# Changing a minibinder against an OCP N-terminal domain-containing protein

The target is an OCP N-terminal domain-containing protein from Pleurocapsales, possibly just one domain of it.

Target sequence: MNSTKNVAAEKVYYLHSLEIDEQLAILWYVYRDLIKEGVTPEAERPNENLEESDRLIQKIKQMSPEEQLQIQRDFIIGTNREEFQSYKQYSSNQKLFFWYQLAQEMEKIAVVRVPDDYQLSPDGQQLLNSVKQLSFTNQLVFLRDVVGLSAAENS

Starting binder sequence: MSPLELRIARLLVEYARRHGAREYKEVFKAFGRLRKEYPGEAGVPLALEEKFAIVREAHRRLQQ

The predicted pose of the binder on its target:
Amino acid sequence: MNSTKNVAAEKVYYLHSLEIDEQLAILWYVYRDLIKEGVTPEAERPNENLEESDRLIQKIKQMSPEEQLQIQRDFIIGTNREEFQSYKQYSSNQKLFFWYQLAQEMEKIAVVRVPDDYQLSPDGQQLLNSVKQLSFTNQLVFLRDVVGLSAAENS
Amino acid sequence: MSPLELRIARLLVEYARRHGAREYKEVFKAFGRLRKEYPGEAGVPLALEEKFAIVREAHRRLQQ
């Protein structure tokens, strides 16, 4: 029962037990280092879902910084809001690609992110260190599972 | 598991029962809350693997 797959799921569940802004900070830190190494998710097959995610990204860019951060929290938690209706229909890979698109906008300072000097709790730092010891592929799998496995997964 | 880990698992089972947590991911959330609300024994420094072992044991007991 306790395979490599089960251990990866435990890290995801542990992340979701942390404060929401700490979860966002950890996601950003993992993304940042993967990008430095040239590791990105492969795009989903070309289809209309890419147009929908582009529209959603543009909508988020028009929001205030406060609302931009709130929608990030809402998407990870799974809070019911208008914009979440489209997002929740995305596959896990499409959600991961969406978050990579959003993170590119954070790099451009077009979308707000949790500040670089955010202080992780000891528990959060411990998790981040553990994720960073995974292969780059498994770090991508971690990110995909986090964004695809919302805190309210039972819905 | 160490005696400390077993004591923390018992605390987690009691806490989870009070809050209706039974499923594995719910027990993880319950553990995080327990450590914040009652940091004494549950809040001691633990390796990540020890934390996972505590949650597995508490979850197993909650299925009984």

Every structure and binding outcome here is a computer prediction, and none has been measured in an experiment.

## Design 1: K25->R, A47->G

The starting binder is our first reference. Its K25, in helix 2, lies against target Y13, and its loop residue A47 grazes target Q126. Together, K25->R and A47->G are predicted to be neutral for binding, so the reference stands.

R25 and G47 make the same contacts as before. Arginine, like lysine, has a long stem that can rest on a ring, and the alanine methyl probably contributes little.

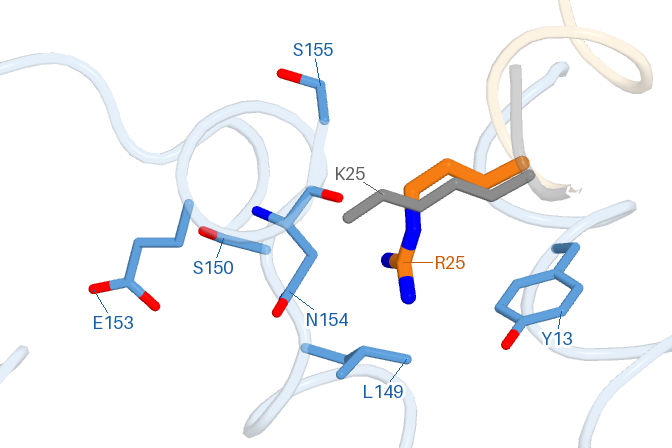
K25->R near target Y13 and E153, with old side chains in gray, new ones in orange and target residues in blue in all close-ups. In every panel, a dashed line is a polar contact in that particular model; some don't hold up in repeat predictions, and the text doesn't count them.

## Design 2: K25->Y, K51->N, F52->H

Binder K25 touches target Y13. In helix 4, K51 lies against target Y14, hydrogen bonds to Y14 and Q126, and forms a salt bridge with D123. Its neighbor F52 contacts target E10, K11 and Y14. The predicted binding outcome, compared with the reference, is a large loss.

The binder can no longer be placed reliably. Asparagine lacks lysine's reach and charge, and histidine is more polar than phenylalanine, but no single change can be blamed.

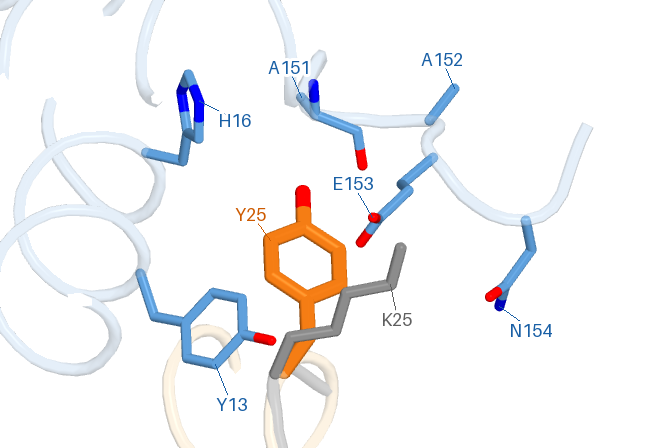
K25->Y, overlaid on the reference pose, near target Y13 and H16.

## Design 3: K36->Y

Binder K36, in helix 2, forms a salt bridge with E19 in a target loop. With K36->Y, predicted binding goes up, and this design becomes the reference.

Y36 makes no persistent contact with the target, so the contacts do not explain the gain. Exposed salt bridges are often worth little, which may be why this one can be spared.

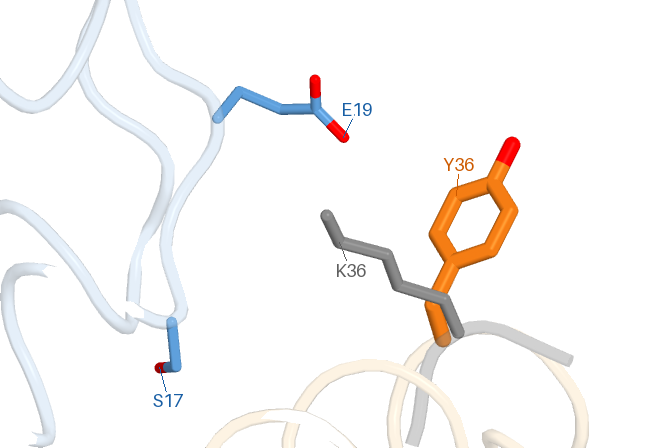
K36->Y near target S17 and E19.

## Design 4: K29->I, R56->A

Binder K29, in helix 2, rests against target S17, while R56, in helix 4, pairs with target E10. These changes are predicted to be strongly unfavorable for binding.

I29 touches target H16 as well as S17, but A56 has no lasting contact, and binder F52 loses target K11 and Y14. The salt bridge may help seat helix 4, although the change at 29 could also contribute.

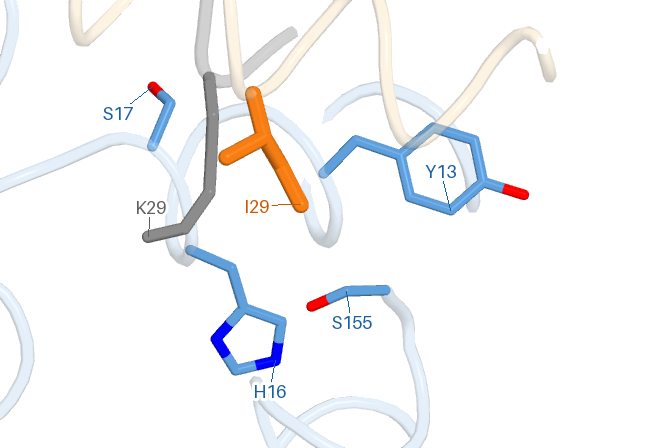
K29->I near target Y13, H16 and S17.

## Design 5: L48->Y

Binder L48, in helix 4, sits against target Y14 and Q126. Relative to the reference, the modelled outcome for binding is a large loss.

Y48 keeps both partners, adds target S130 and hydrogen bonds to target K11. However, binder F52 loses its own contact with K11. The bigger ring probably crowds its neighbor: a residue can gain contacts while the interface as a whole suffers.

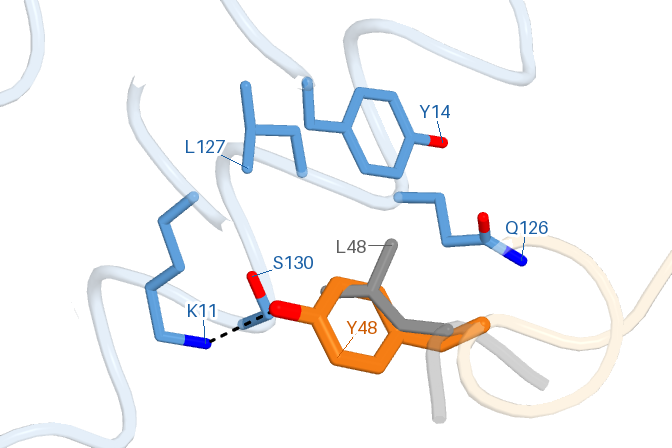
L48->Y among target K11, Y14, Q126 and S130.

## Design 6: F52->L

Binder F52 lays its ring against target E10, K11 and Y14. With leucine in its place, expected binding goes down sharply.

No dependable bound arrangement emerges. Leucine is also hydrophobic, so this lone change suggests that the site needs more than oiliness. A broad, flat ring probably covers Y14 and the stems of E10 and K11 better.

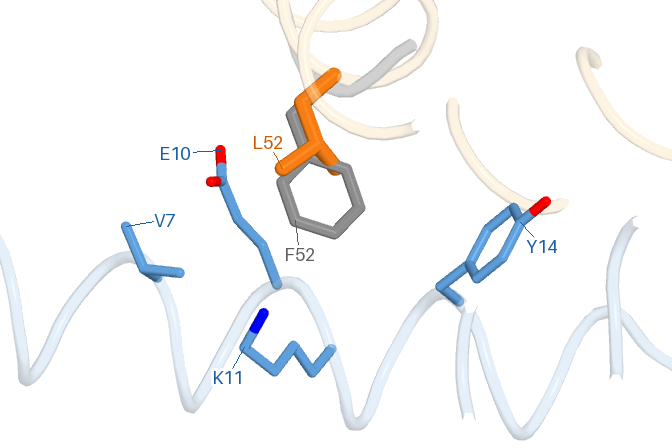
F52->L near target E10, K11 and Y14.

## Design 7: F31->I, L46->F

Binder F31, in helix 2, only brushes target Y14. Loop residue L46 makes a backbone hydrogen bond to target Q126. This pair of changes is computed to be highly unfavorable for binding.

I31 still brushes Y14 and F46 keeps the hydrogen bond, so the target contacts offer no explanation. Either side chain might matter for the binder's own shape.

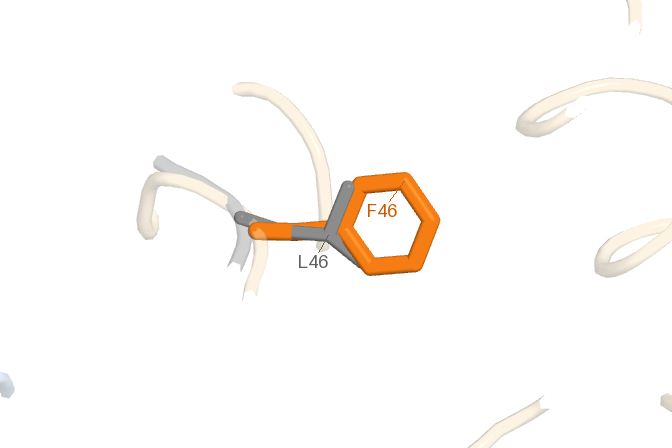
L46->F, with no target residue near enough to be drawn.

## Design 8: K25->E, F28->Y, L46->A

In the reference, binder K25 touches target Y13 and pairs with E153. F28, in helix 2, contacts target E10, Y13 and Y14, and L46 bonds to Q126 through the backbone. The predicted result for binding is a heavy loss.

The binder's placement becomes uncertain. E25 could repel target E153, Y28 may bury a hydroxyl, and A46 may support the loop less well. These possibilities cannot be separated here.

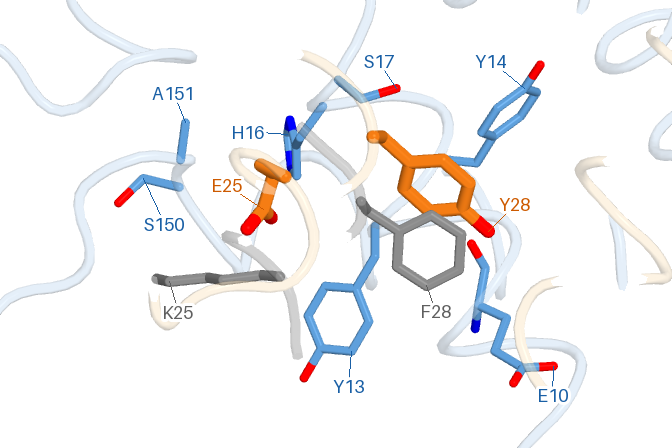
F28->Y and K25->E, overlaid on the reference pose, near target E10, Y13 and Y14.

## Design 9: F52->P

The ring of binder F52 spans target E10, K11 and Y14. With proline here, modelled binding goes down.

P52 retains only Y14. Binder K51 trades its hydrogen bonds to target Y14 and Q126 for one to S17, and binder L48 gains a backbone hydrogen bond to Q126. Missing ring surface and proline's disturbance of the helix are plausible causes. The contacts leave unclear why proline costs less than leucine.

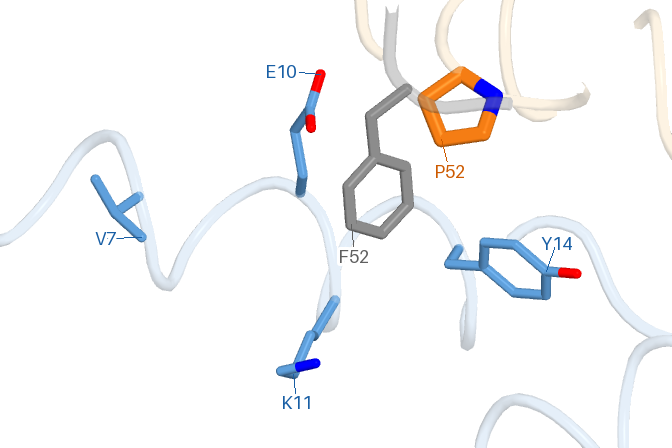
F52->P near target E10, K11 and Y14.

## Design 10: F28->I, L46->A, L48->Q

Binder F28 contacts target E10, Y13 and Y14, L46 hydrogen bonds to Q126, and L48 touches Y14 and Q126. The combination is predicted to be very unfavorable for binding.

The complex has no trustworthy geometry. Removing a ring at 28 and making 48 polar probably strips hydrophobic cover from target Y14, though A46 may share the cost.

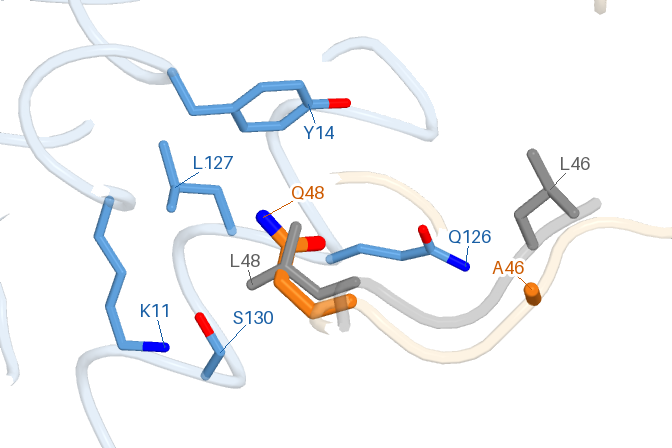
L48->Q and L46->A, with target Y14, Q126 and S130.

## Design 11: Y24->H, F52->R

Binder Y24, in helix 2, lies against target E10 and Y13 and hydrogen bonds to E10. F52 touches target E10, K11 and Y14. Against the reference, the computed binding outcome is a large loss.

Again, the binder cannot be positioned with confidence. Arginine might pair with E10, but it also brings positive charge toward K11 and removes the phenyl ring. The effect of H24 is not isolated.

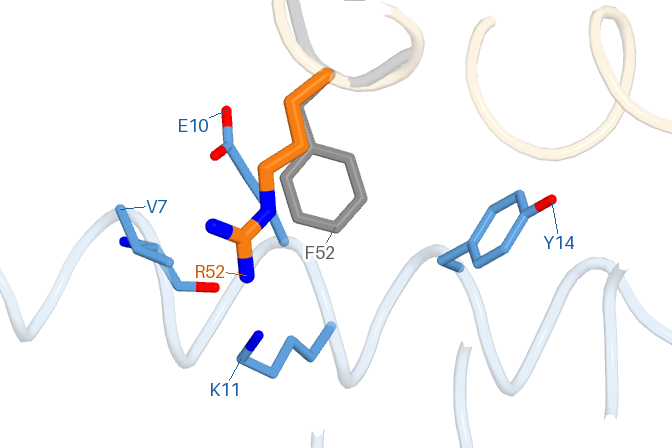
F52->R, overlaid on the reference pose, near target E10, K11 and Y14.

## Design 12: K25->R, K29->R

Binder K25 contacts target Y13 and E153, and K29 touches target S17. With both changed to arginine, predicted binding goes up. This is the new reference, carrying R25, R29 and Y36.

R25 stays on Y13 without the salt bridge. R29 hydrogen bonds to the backbone of target A151, and binder F31 settles against target Y14. Arginine's reach and multiple hydrogen bond donors may suit the target's C-terminal end. Design 1 hints that R25 does little, but R29 is not tested alone.

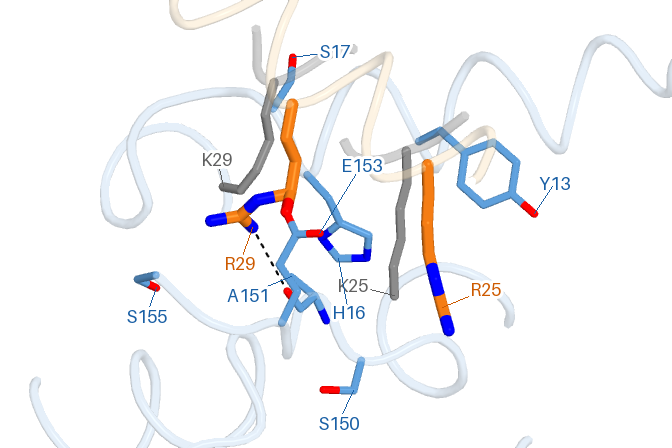
K29->R and K25->R near target Y13, S17, A151 and E153.

## Design 13: Y24->I, F28->T

Binder Y24 and F28 both contact target E10 and Y13. Y24 also hydrogen bonds to E10, and F28 reaches Y14. The changes are expected to be strongly unfavorable for binding.

Both new residues touch only Y13, and binder F31 loses target Y14. Swapping two rings for smaller, beta-branched side chains probably thins the interface and may weaken helix 2.

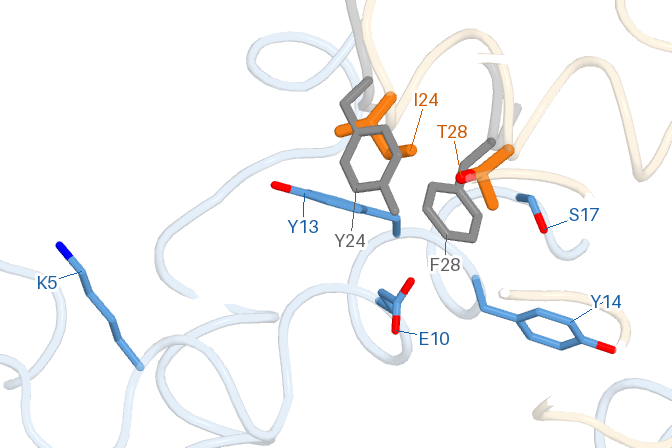
F28->T and Y24->I near target E10, Y13 and Y14.

## Design 14: Y24->L, G32->A, Y36->K

Binder Y24 contacts target E10 and Y13, with a hydrogen bond to E10. G32, in helix 2, scarcely meets target S17, and Y36 has no regular partner. The predicted binding outcome is a gain over the reference. This design replaces it, carrying L24, R25, R29, A32 and the original K36.

L24 keeps only Y13, and binder F31 loses target Y14. In return, A32 and R29 rest against target S17, and K36 pairs with E19 again. Alanine may fill a small gap and stabilize the helix, but the credit belongs to the set. Since Y24 proves replaceable, the loss in design 13 may owe more to F28->T.

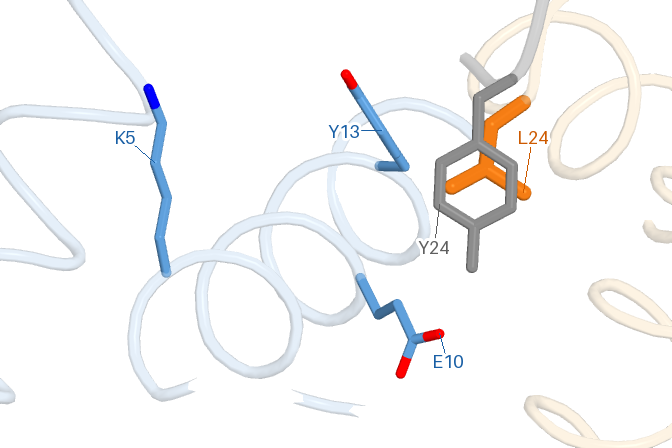
Y24->L near target K5, E10 and Y13.

## Design 15: K36->H, L48->S, F52->Y

Binder K36 pairs with target E19, L48 touches Y14 and Q126, and F52 contacts E10, K11 and Y14. With these three changes, modelled binding falls steeply.

No convincing placement is found. Serine removes most of the hydrophobic bulk at 48, and tyrosine adds a hydroxyl that the site at 52 may not accommodate. Neither is isolated.

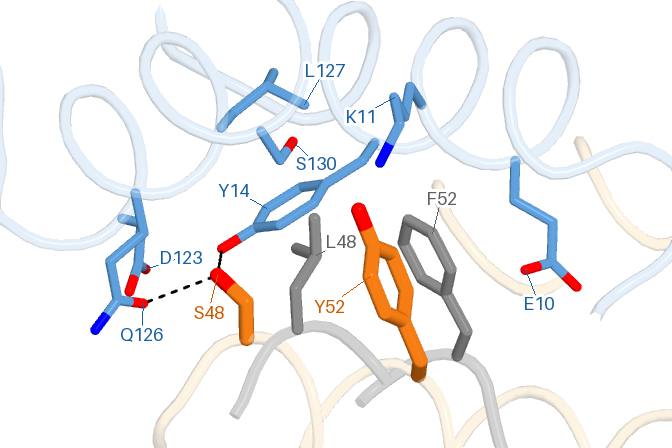
F52->Y and L48->S near target E10, K11, Y14 and Q126.

## Design 16: K36->H

Binder K36, the partner of target E19, now changes alone. K36->H is predicted to be neutral for binding, and the reference is kept.

H36 has no consistent target contact. As in design 3, the salt bridge appears dispensable. This also points to the helix 4 changes as the likely trouble in design 15.

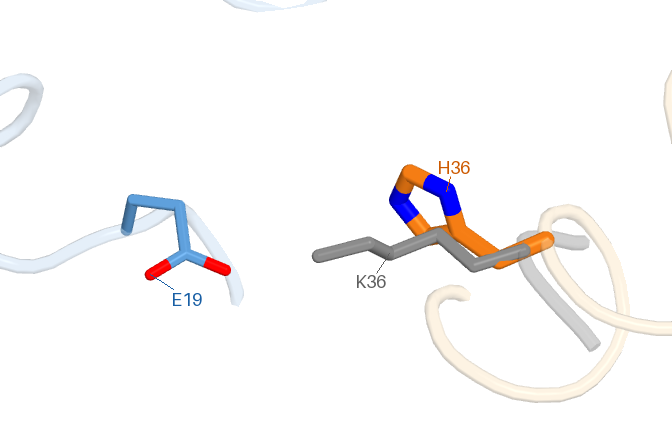
K36->H near target E19.

## Design 17: L24->M, L46->V, F52->L

Binder L24 rests on target Y13, L46 makes its backbone bond to Q126, and F52 covers E10, K11 and Y14. Compared with the reference, the expected outcome for binding is a large loss.

M24 and V46 preserve the old contacts, but L52 only skims target E10 and Y14. The missing ring is a likely contributor, in line with design 6.

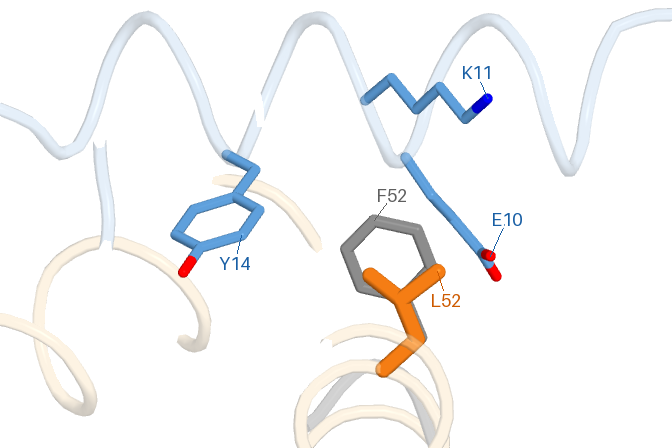
F52->L beside target E10, K11 and Y14.

## Design 18: L24->M, F52->L

Binder L24, on target Y13, and F52, on target E10, K11 and Y14, change as before, while L46 is left in place. Predicted binding goes down, though less than in design 17.

M24 keeps Y13, and L52 just grazes E10. The two designs differ only at 46, so valine there seems to carry its own cost despite keeping the backbone bond. The leucine side chain may help shape the loop.

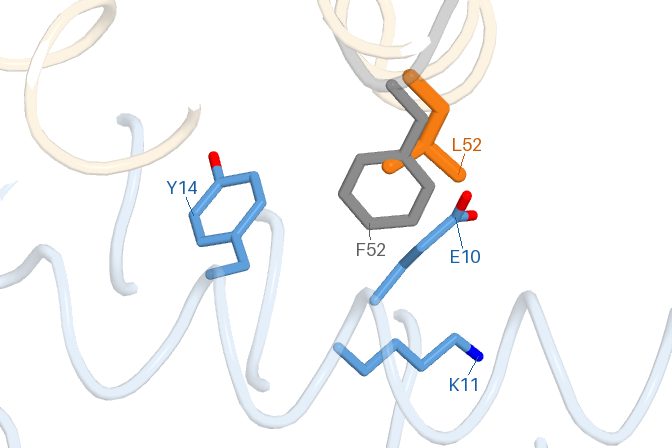
F52->L with target E10, K11 and Y14.

## Design 19: R25->Y, F28->Q, A32->M

Binder R25 lies against target Y13 and hydrogen bonds to the backbone of E153. F28 contacts target E10, Y13 and Y14, and A32 touches S17. These changes are computed to be unfavorable for binding.

Y25 keeps Y13, adds target A152, N154 and S155, and hydrogen bonds to the S155 backbone. M32 reaches target Y14 and D123 as well as S17. But Q28 loses E10, and binder R29 loses S17. The extra contacts may not repay the loss of the ring at 28, or methionine may crowd its site.

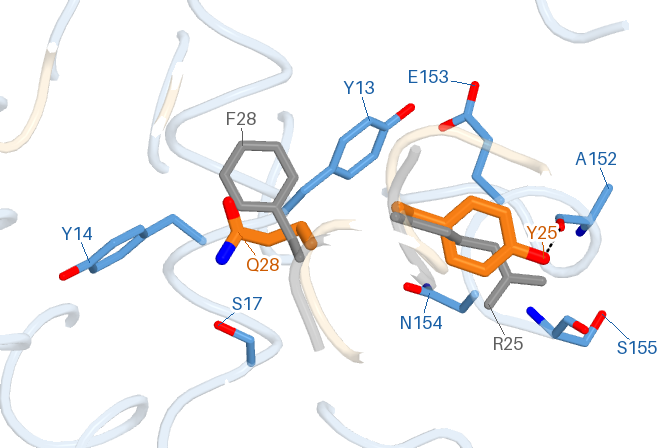
R25->Y and F28->Q near target Y13, Y14 and S155.

## What the predictions favor

The best design overall is design 14. It differs from the start by Y24->L, K25->R, K29->R and G32->A, and is predicted to bind far better, with a confidently modelled interface.

Final binder sequence: MSPLELRIARLLVEYARRHGARELREVFRAFARLRKEYPGEAGVPLALEEKFAIVREAHRRLQQ

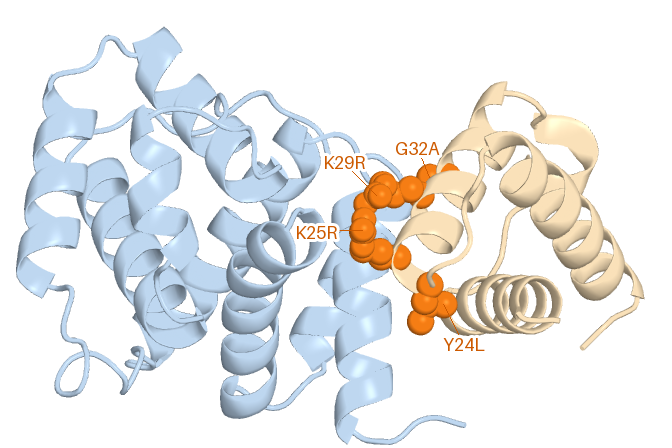
The final complex, with the target in pale blue, the binder in pale orange and side chains that differ from the start as orange spheres.

The predictions favor a hydrophobic cluster around target Y14, made of binder F28, L48 and F52. Keep phenylalanine at 52 and leucine at 48, where single changes lower predicted binding. Phenylalanine is also the choice at 28, although that evidence comes only from combined changes.

Around this cluster, the favored design keeps long, positive side chains: binder R35 and K51 for target D123, and R56 for target E10. Designs that alter 51 or 56 fare poorly, always alongside other changes, and 35 is untested. Binder L46 is worth keeping in the loop that bonds to target Q126.

The room for predicted improvement lies along helix 2, with L24 and R25 against target Y13, and R29 and a small A32 against target S17. Position 36 tolerates lysine, tyrosine or histidine.

Avoid replacing the rings at 28 and 52 with smaller or more polar groups, making 48 bulkier or polar, and judging a change only by the contacts it adds.